Mutating a minibinder against eukaryotic translation initiation factor 2 subunit 1

A tryptophan sits among hydrophobic helical residues on the target, eukaryotic translation initiation factor 2 subunit 1, in a site that also takes in a long, acidic helix. The binder is an 88-residue, three-helix protein. All structures and binding effects here come from prediction, not laboratory measurement.

Target sequence: MPGLSCRFYQHRFPEVEDVVMVNVRSIAEMGAYVSLLEYNNIEGMILLSELSRRRIRSINKLIRIGRNECVVVIRVDKEKGYIDLSKRRVSPEEAIKCEDKFTKSKTVYSILRHVAEVLEYTKDEQLESLFQRTAWVFDEKYKKPGYGAYDVFKQAIGLLCIGKVRLITTWELVIFHVFEPKVVTDTDETELQRQLERLERENAEVDGDDDAEEMEAKTDE

Starting binder: SKLIERAAETFDRVLDAAKEVRDVRRKYGEDGPLARRVIEAAERLAEKLRRKFERLLRRIAKRYDPDDEDVQELGRSVLIKMLIFAAQ

A model of the two together, with the target as the first chain:
């Protein structure tokens, strides 16, 4: 699976005051260059003055290349692609929330990467389309970027494991409510009649299986 | 376990029936009387299989710990299959 990537959220850029997860890529005189892990590794900078409230002469004690850090967005220049970040302005409570959101959003990302792998996607646009049709729909429905999709995916796994039925129905309505082009062709009555006969046989087979299942359930109890 | 395998097989049949509904709608629409009957039969089948699947899950819940690795794997497999179906 060669390097397919997508941002975690529908919005292409974070907003000022968002707390985001970054990975430190390099250290320079003016600060640290980082990748915004939730935004398809777009570049940002933690300003030197924003690394610590204290004056520390060794940047290596504050930040290390390859480490993940929670930072708050100070400024976004979408035209030039500049994103200025602060580590010192992030409270411990905000850092905990950032790590929690990142972990949950990464879980959703990993599941959709696996789906893309099974579907043999080869282009980033295909993966983005999958996010648009699934995760971002749930995030928009609940107005919770990252959390919306996670909650739906987690609930599906958990409720399936304990036999809750209502969530499955909800998934059918949400997932299967897909914009599809309507293609109408001349009716092939022979094909449709054959399909109908097969479906009626399968319906009868399931009724027979229900009778056998009822007897087996009494034995298992 | 045979119970977990049966649940997985039943869910595959749910998706097969759902695929038939989708395929007929895409190819013929909903307005033809024969196409409508095929869709209705496939929807009935899907509903019966969904109910069977749900009963199997309840039996699994009585017999297995929710944290059981095989039960968790079943849940993940179903989720992935639903997402793949939705993507096609």
């Amino acid at each position: 699976m060669p390097g397919l990537s997508c941002r975690f959220y529908q919005h292409r850029f974070p907003e000022v005051e968002d707390v985001v997860m970054v990975n430190v890529r390099s250290i320079a005189e003016m600060g640290a260059y980082v990748s915004l892990l939730e935004y398809n590794n777009i570049e940002g900078m933690i300003l030197l003055s924003e690394l610590s409230r204290r004056r520390i002469r060794s940047i290596n004690k504050l930040i290390r290349i390859g480490r993940n850090e929670c930072v708050v967005v100070i400024r976004v220049d979408k035209e030039k692609g500049y994103i200025d970040l602060s580590k010192r302005r992030v409270s411990p409570e905000e850092a905990i929330k950032c790590e929690d959101k990142f972990t949950k959003s990464k879980t959703v990302y990993s599941i959709l990467r696996h789906v893309a792998e099974v579907l043999e996607y080869t282009k980033d646009e295909q993966l983005e389309s999958l996010f648009q049709r699934t995760a971002w729909v749930f995030d928009e429905k609940y107005k919770k970027p990252g959390y919306g999709a996670y909650d739906v995916f987690k609930q599906a796994i958990g409720l399936l494991c304990i036999g809750k039925v209502r969530l499955i129905t909800t998934w059918e309505l949400v997932i299967f409510h897909v914009f599809e082009p309507k293609v109408v062709t001349d009716t092939d009555e022979t094909e449709l009649q054959r399909q109908l006969e097969r479906l009626e046989r399968e319906n009868a087979e399931v009724d027979g299986d229900d009778d056998a299942e009822e007897m087996e359930a009494k034995t298992d109890e | 376990s045979k119970l977990i395998e049966r649940a997985a097989e039943t869910f595959d049949r749910v998706l097969d029936a759902a695929k038939e509904v989708r395929d007929v709608r895409r190819k013929y629409g909903e307005d033809g009387p024969l196409a409508r009957r095929v869709i209705e039969a496939a929807e009935r089948l899907a509903e019966k299989l969904r109910r069977k699947f749900e009963r199997l899950l309840r039996r699994i819940a009585k017999r297995y710990d929710p944290d059981d690795e095989d039960v968790q794997e079943l849940g993940r497999s179903v989720l992935i299959k639903m997402l793949i179906f939705a993507a096609q």

Each variant is made from the template, the best design so far. Residues numbered up to 88 below are the binder's, and those above 100 are the target's.

1. Problem: Is the R22Y/K27I/L49F variant worse at binding than the template? Solution: No, it is predicted to be equivalent, so the template stays. In helix 1, Ile27 gives up a backbone hydrogen bond to target Thr185, and position 22 has no lasting contact either way. In helix 2, Phe49 meets target Val206 as leucine does.

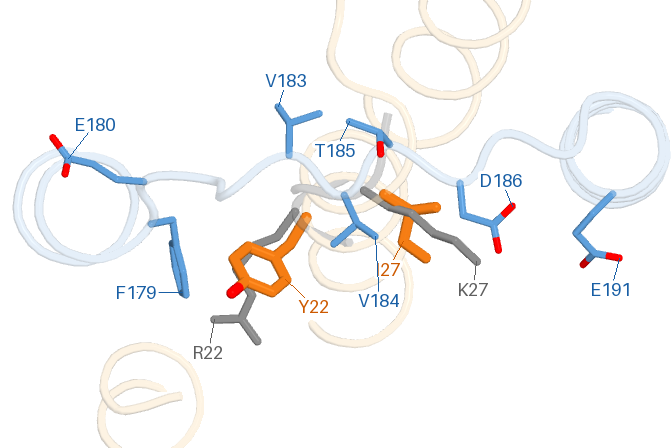
K27I and R22Y are shown with target Phe179, Val184 and Thr185, with old side chains gray, new ones orange and target residues blue. Throughout, dashed lines are the polar contacts of just the one model drawn; some don't hold up in repeat predictions, and the text doesn't count them.

2. Problem: I need a binder at least as good as the template. Does Y28F/A61G clear that bar? Solution: Yes, it matches the template in predicted binding, without replacing it. Phe28 keeps a ring against target Thr187 and Leu192, suggesting the hydroxyl is dispensable. Gly61 loses alanine's contact with target Ile162.

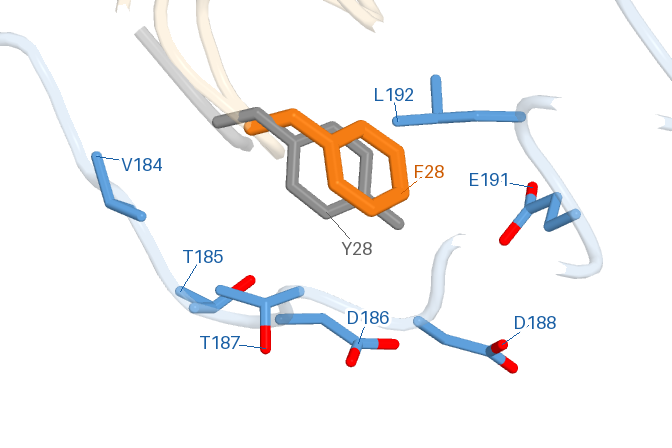
Y28F is shown with target Asp186, Thr187 and Leu192.

3. Problem: In which direction, if any, does A42Y/L83F move binding? Solution: Sharply downward in the prediction. In the template, Ala42 rests on target Leu199, and helix 3's Leu83 nestles among target residues including Val115, Phe153 and Trp171. The variant cannot be placed reliably; either bulky ring may overcrowd its site.

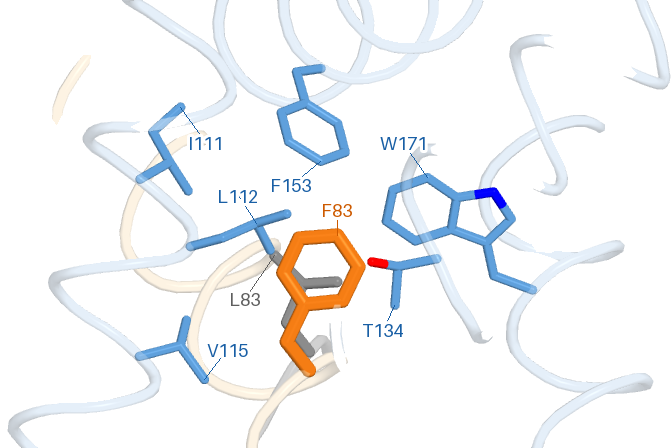
L83F is shown with target Val115, Phe153 and Trp171.

4. Problem: If E54R/A87V were the only difference from the template, would binding remain the same? Solution: Yes, roughly, as modelled, and neither mutation is kept. Position 54 trades target Val165 for Leu167. Val87 retains the backbone hydrogen bond to target Arg133 and adds nonpolar contact with Leu130, without evident net benefit.

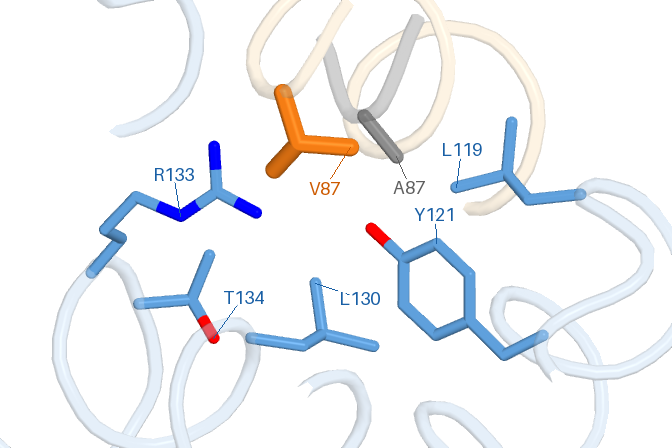
A87V is shown with target Leu130 and Arg133.

5. Problem: How does K27G/R50Y look for binding? Solution: Unremarkable, with predicted binding about level and the template retained. Gly27 loses the hydrogen bond to target Thr185, which again seems expendable. Tyr50, like the arginine, only grazes the area around target Val165.

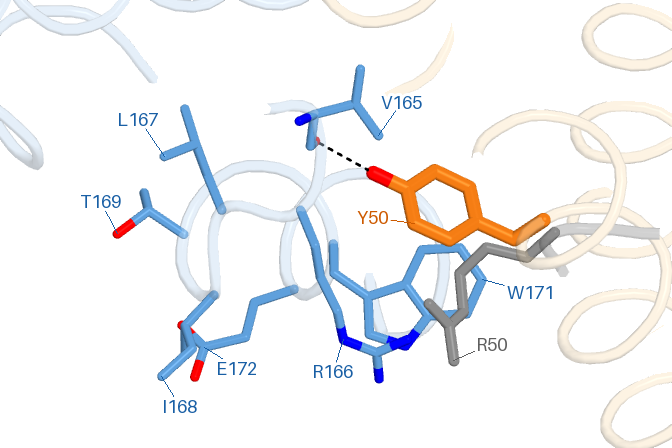
R50Y is shown with target Val165, Leu167 and Trp171.

6. Problem: Does K52R/R59L bind less well than the template? Solution: No, it is computed to be comparable, and the template stands. Arg52 stays positive and moves its salt bridge from target Asp209 to Asp210. Leu59 forfeits the bridges to target Glu216 and Asp220, which may be worth little because water competes for such charges.

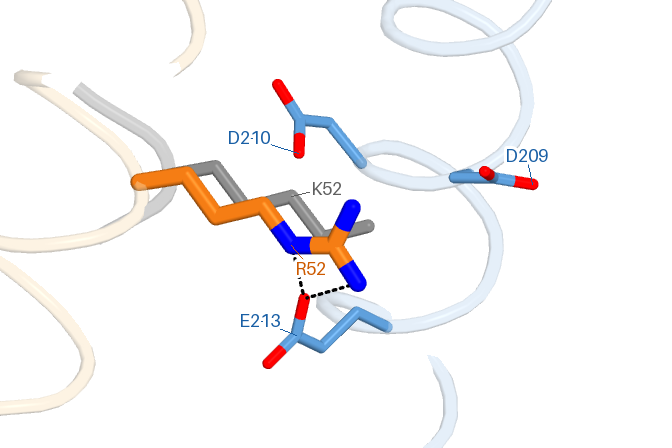
K52R is shown with target Asp209, Asp210 and Glu213.

7. Problem: Does K27R/Y28I/R59I at least equal the template? Solution: Yes, it draws level in the prediction, though it is not adopted. Arg27 preserves the backbone bond to target Thr185, and Ile28 still covers Leu192 while leaving Thr187 and Asp188. Position 59 again sheds its salt bridges.

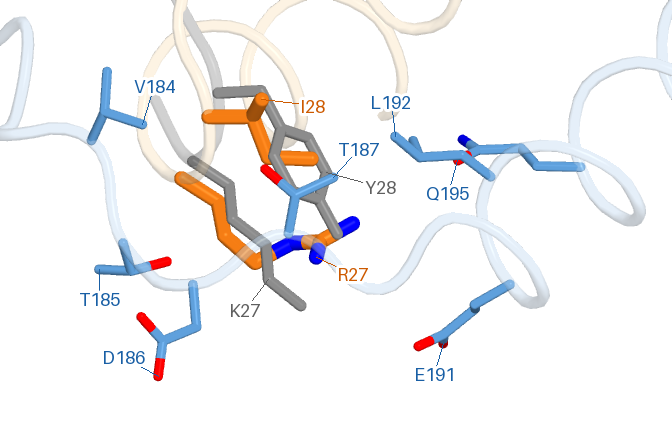
Y28I and K27R are shown with target Thr185 and Leu192.

8. Problem: Which way, if at all, does binding shift with A46Q/R50E/I84V? Solution: Strongly upward in the prediction, making this the new template. Gln46 has no stable contact. Glu50 lies against target Leu167, whereas arginine only brushes that region. Val84 meets target Val115, Val118 and Leu119, where isoleucine meets only Val118. The smaller side chain may seat better, but no single mutation can be credited.

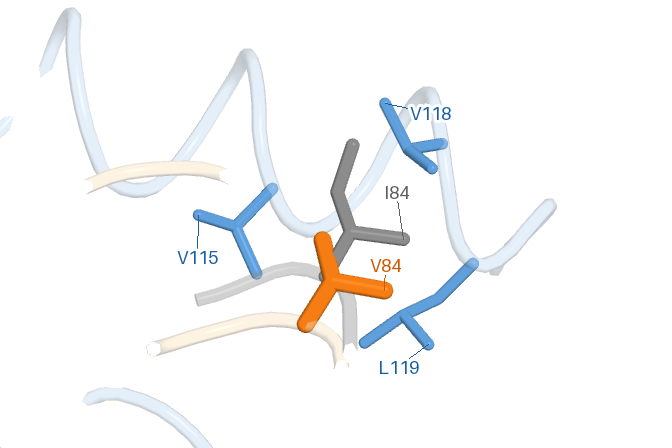
I84V is shown with target Val115, Val118 and Leu119.

9. Problem: With R6K/V84I as the only change, would binding hold steady? Solution: No, it is expected to decrease. Lys6 loses arginine's salt bridge to target Glu216, and binder Arg44 loses its bridge to Glu200. Ile84 touches the same target residues as valine, so the contacts do not show whether its extra bulk matters.

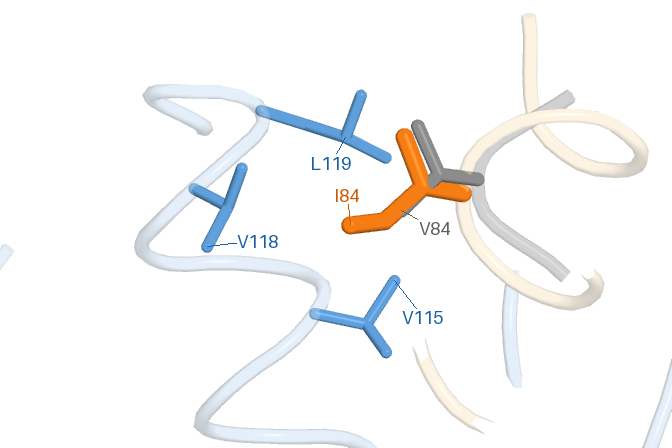
V84I is shown with target Val115, Val118 and Leu119.

10. Problem: What is the outlook for L49V/M82L/L83H? Solution: Poor; predicted binding deteriorates greatly. Val49 still meets target Val206, but Leu82 loses methionine's hold on Thr170 and Trp171. His83 sets a polar ring against target Val115 and Phe153. Either helix 3 mutation could weaken the hydrophobic fit.

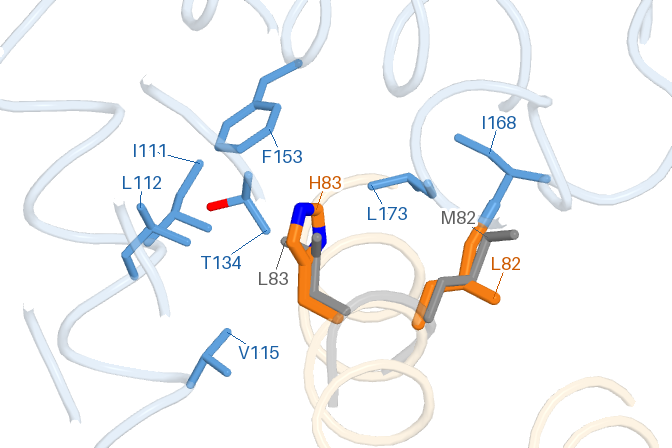
L83H and M82L are shown with target Val115, Phe153 and Ile168.

11. Problem: Is E50D/L83R a worse binder than the template? Solution: Yes, far worse by prediction, with no dependable bound arrangement. Asp50 shortens a side chain that reaches target Leu167 in the template. Arg83 would bring charge to the nonpolar surface of target Val115 and Phe153, plausibly a heavy cost.

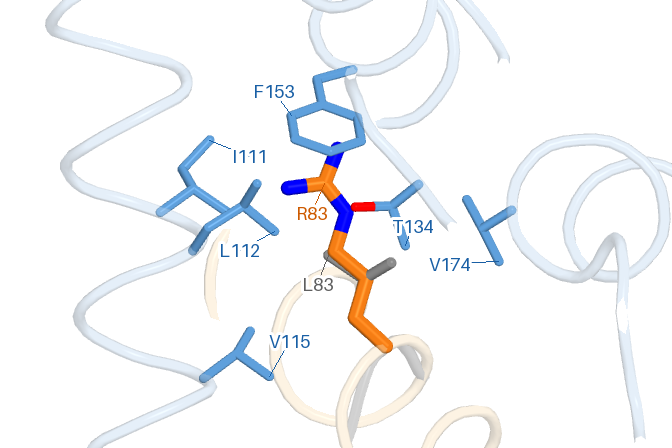
L83R is overlaid on the template's pose, with target Val115 and Phe153.

12. Problem: I want nothing weaker than the template. Does A42V/Q72V qualify? Solution: No, its modelled binding falls far short. Val42 still contacts target Leu199, and position 72 still only skims Ile157. Binder Arg44 loses its bridge to Glu200 while Arg13 gains one to Glu202. These contacts hardly explain the drop, though branched valine may fit poorly at position 42.

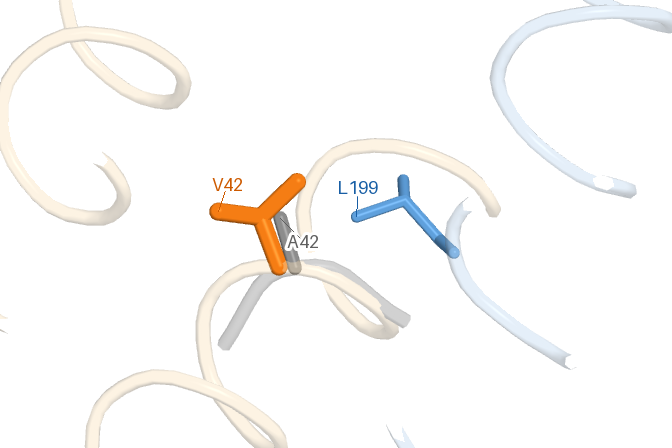
A42V is shown with target Leu199.

13. Problem: What direction does any binding change take with Y28F/L34Y/A87L? Solution: Downward, as computed. Phe28 keeps target Leu192 but leaves Asp186, Tyr34 keeps leucine's partners, and Leu87 settles against Leu119 and Leu130. Binder Pro66 parts from Ile162. No clear cause emerges from the contacts.

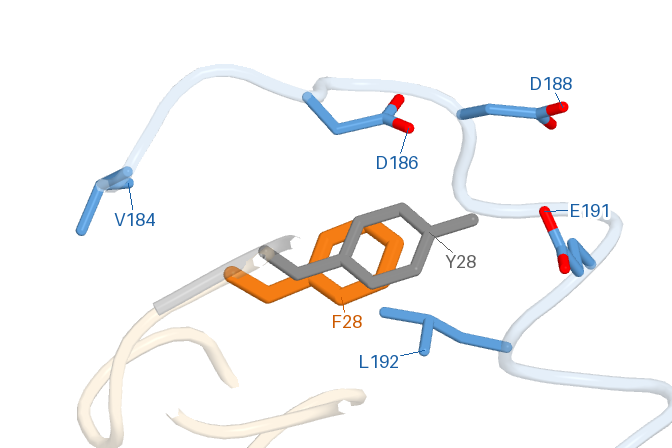
Y28F is shown with target Asp186 and Leu192.

14. Problem: If only G32P/V78L changed, would binding stay the same? Solution: No, it is predicted to increase, and this variant becomes the template. Pro32, just brushing target Thr187, may stiffen its loop. Leu78 meets target Leu160 as valine does, but has longer reach. Binder Phe11 gains Leu160 and Ile168, and Leu15 gains Ile168, while Leu57 leaves Leu160, and Ala61 and Pro66 leave Ile162. This hydrophobic repacking may explain the gain.

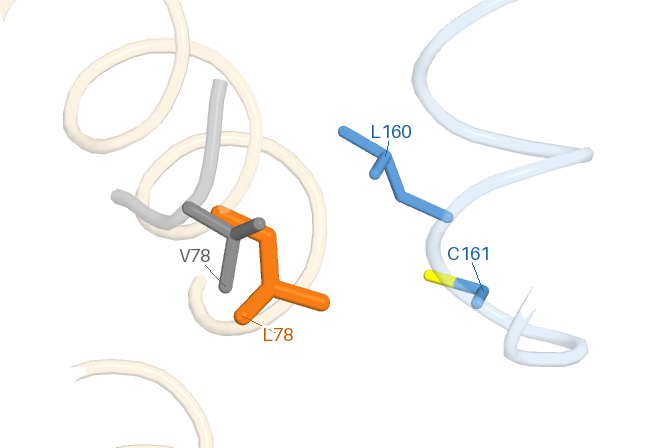
V78L is shown with target Leu160 and Cys161.

15. Problem: How does binding look with E20R/L83D? Solution: Very poor in the prediction, which finds no trustworthy placement. Arg20 reverses a charge that pairs with target Arg198. Asp83 puts a carboxylate where leucine meets target Val115, Trp171 and Phe176. Both repulsion and buried charge could contribute.

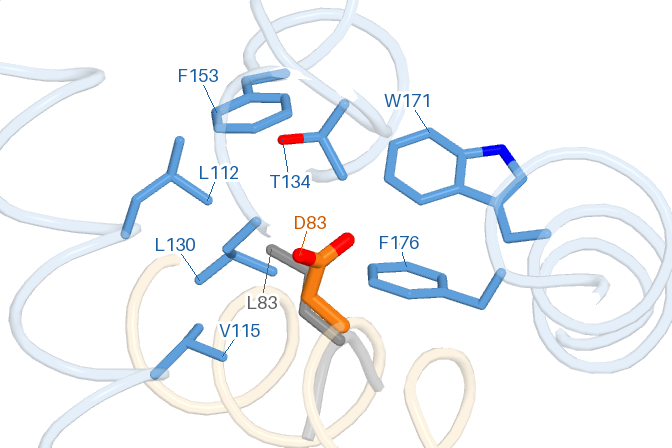
L83D is overlaid on the template's pose, with target Val115, Trp171 and Phe176.

16. Problem: Is F11W/R13F weaker than the template? Solution: Yes, its predicted binding is worse. Trp11 keeps target Leu160 but loses Val165 and Ile168, and binder Leu15 also leaves Ile168, suggesting the larger ring fits badly. Phe13 loses arginine's slight touch on the target's acidic helix.

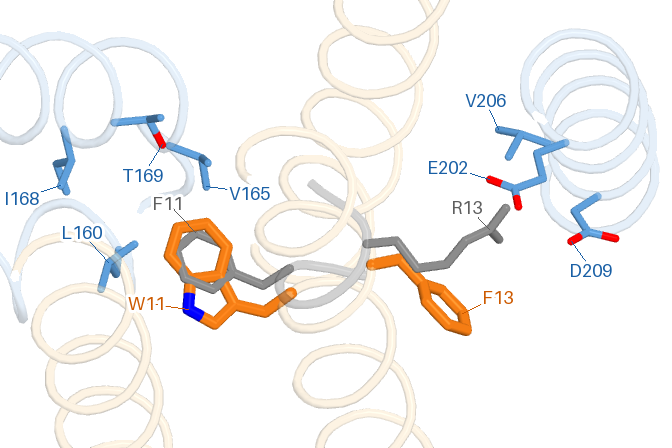
F11W and R13F are shown with target Leu160, Ile168 and Glu202.

17. Problem: Does F11W/K27Y/R55H meet the template's standard? Solution: No, it falls short in computed binding. Trp11 has no lasting contact, and binder Leu15 again leaves Ile168. Tyr27 loses the bond to target Thr185, and His55 the salt bridge to Asp210. Tryptophan is again a suspect, though never tested alone.

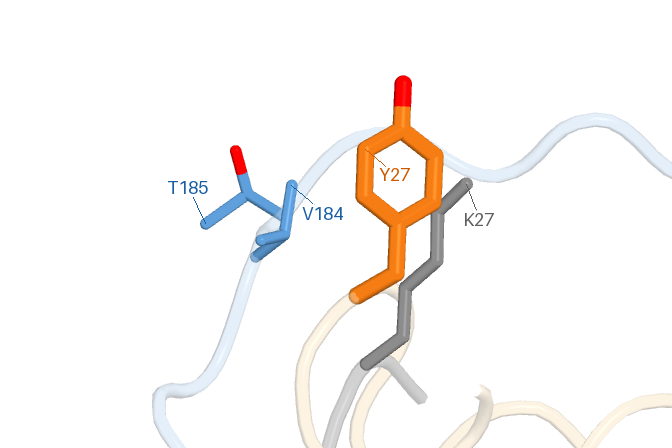
K27Y is shown with target Val184 and Thr185.

The best design is variant 14, which carries G32P/A46Q/R50E/V78L/I84V and is predicted to bind far better than the starting binder.

Final sequence: SKLIERAAETFDRVLDAAKEVRDVRRKYGEDPPLARRVIEAAERLQEKLERKFERLLRRIAKRYDPDDEDVQELGRSLLIKMLVFAAQ

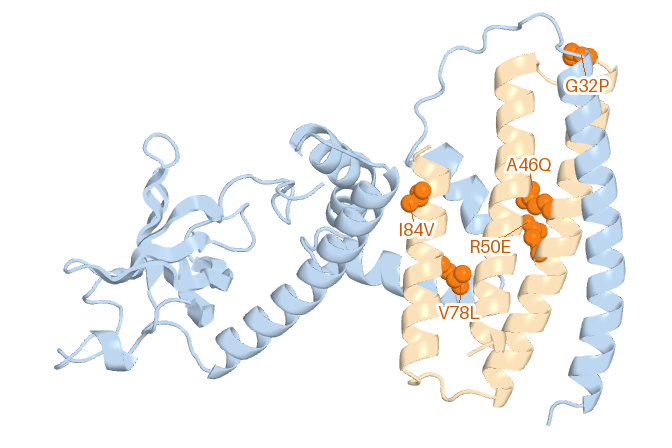
The final complex shows the target in pale blue and the binder in pale orange, with side chains changed from the start as orange spheres.

The predictions favor a closely fitted hydrophobic face on binder helix 3: Leu78 on target Leu160, Leu79, Met82 and Leu83 around Trp171, and Val84 against Val115, Val118 and Leu119. Binder Phe11 and Leu15 extend this face onto Ile168. Along the target's acidic helix, the favored design places Tyr28, Leu34 and Val38 on Leu192, small Ala42 on Leu199, and positive residues at 44, 48, 52 and 55 opposite carboxylates. Binder positions 27 and 59 appear tolerant.

The predictions disfavor variants with charged, polar or aromatic residues at binder position 83, larger residues at 42, or tryptophan at 11. Each of these mutations appears alongside others, so its individual cost remains an inference.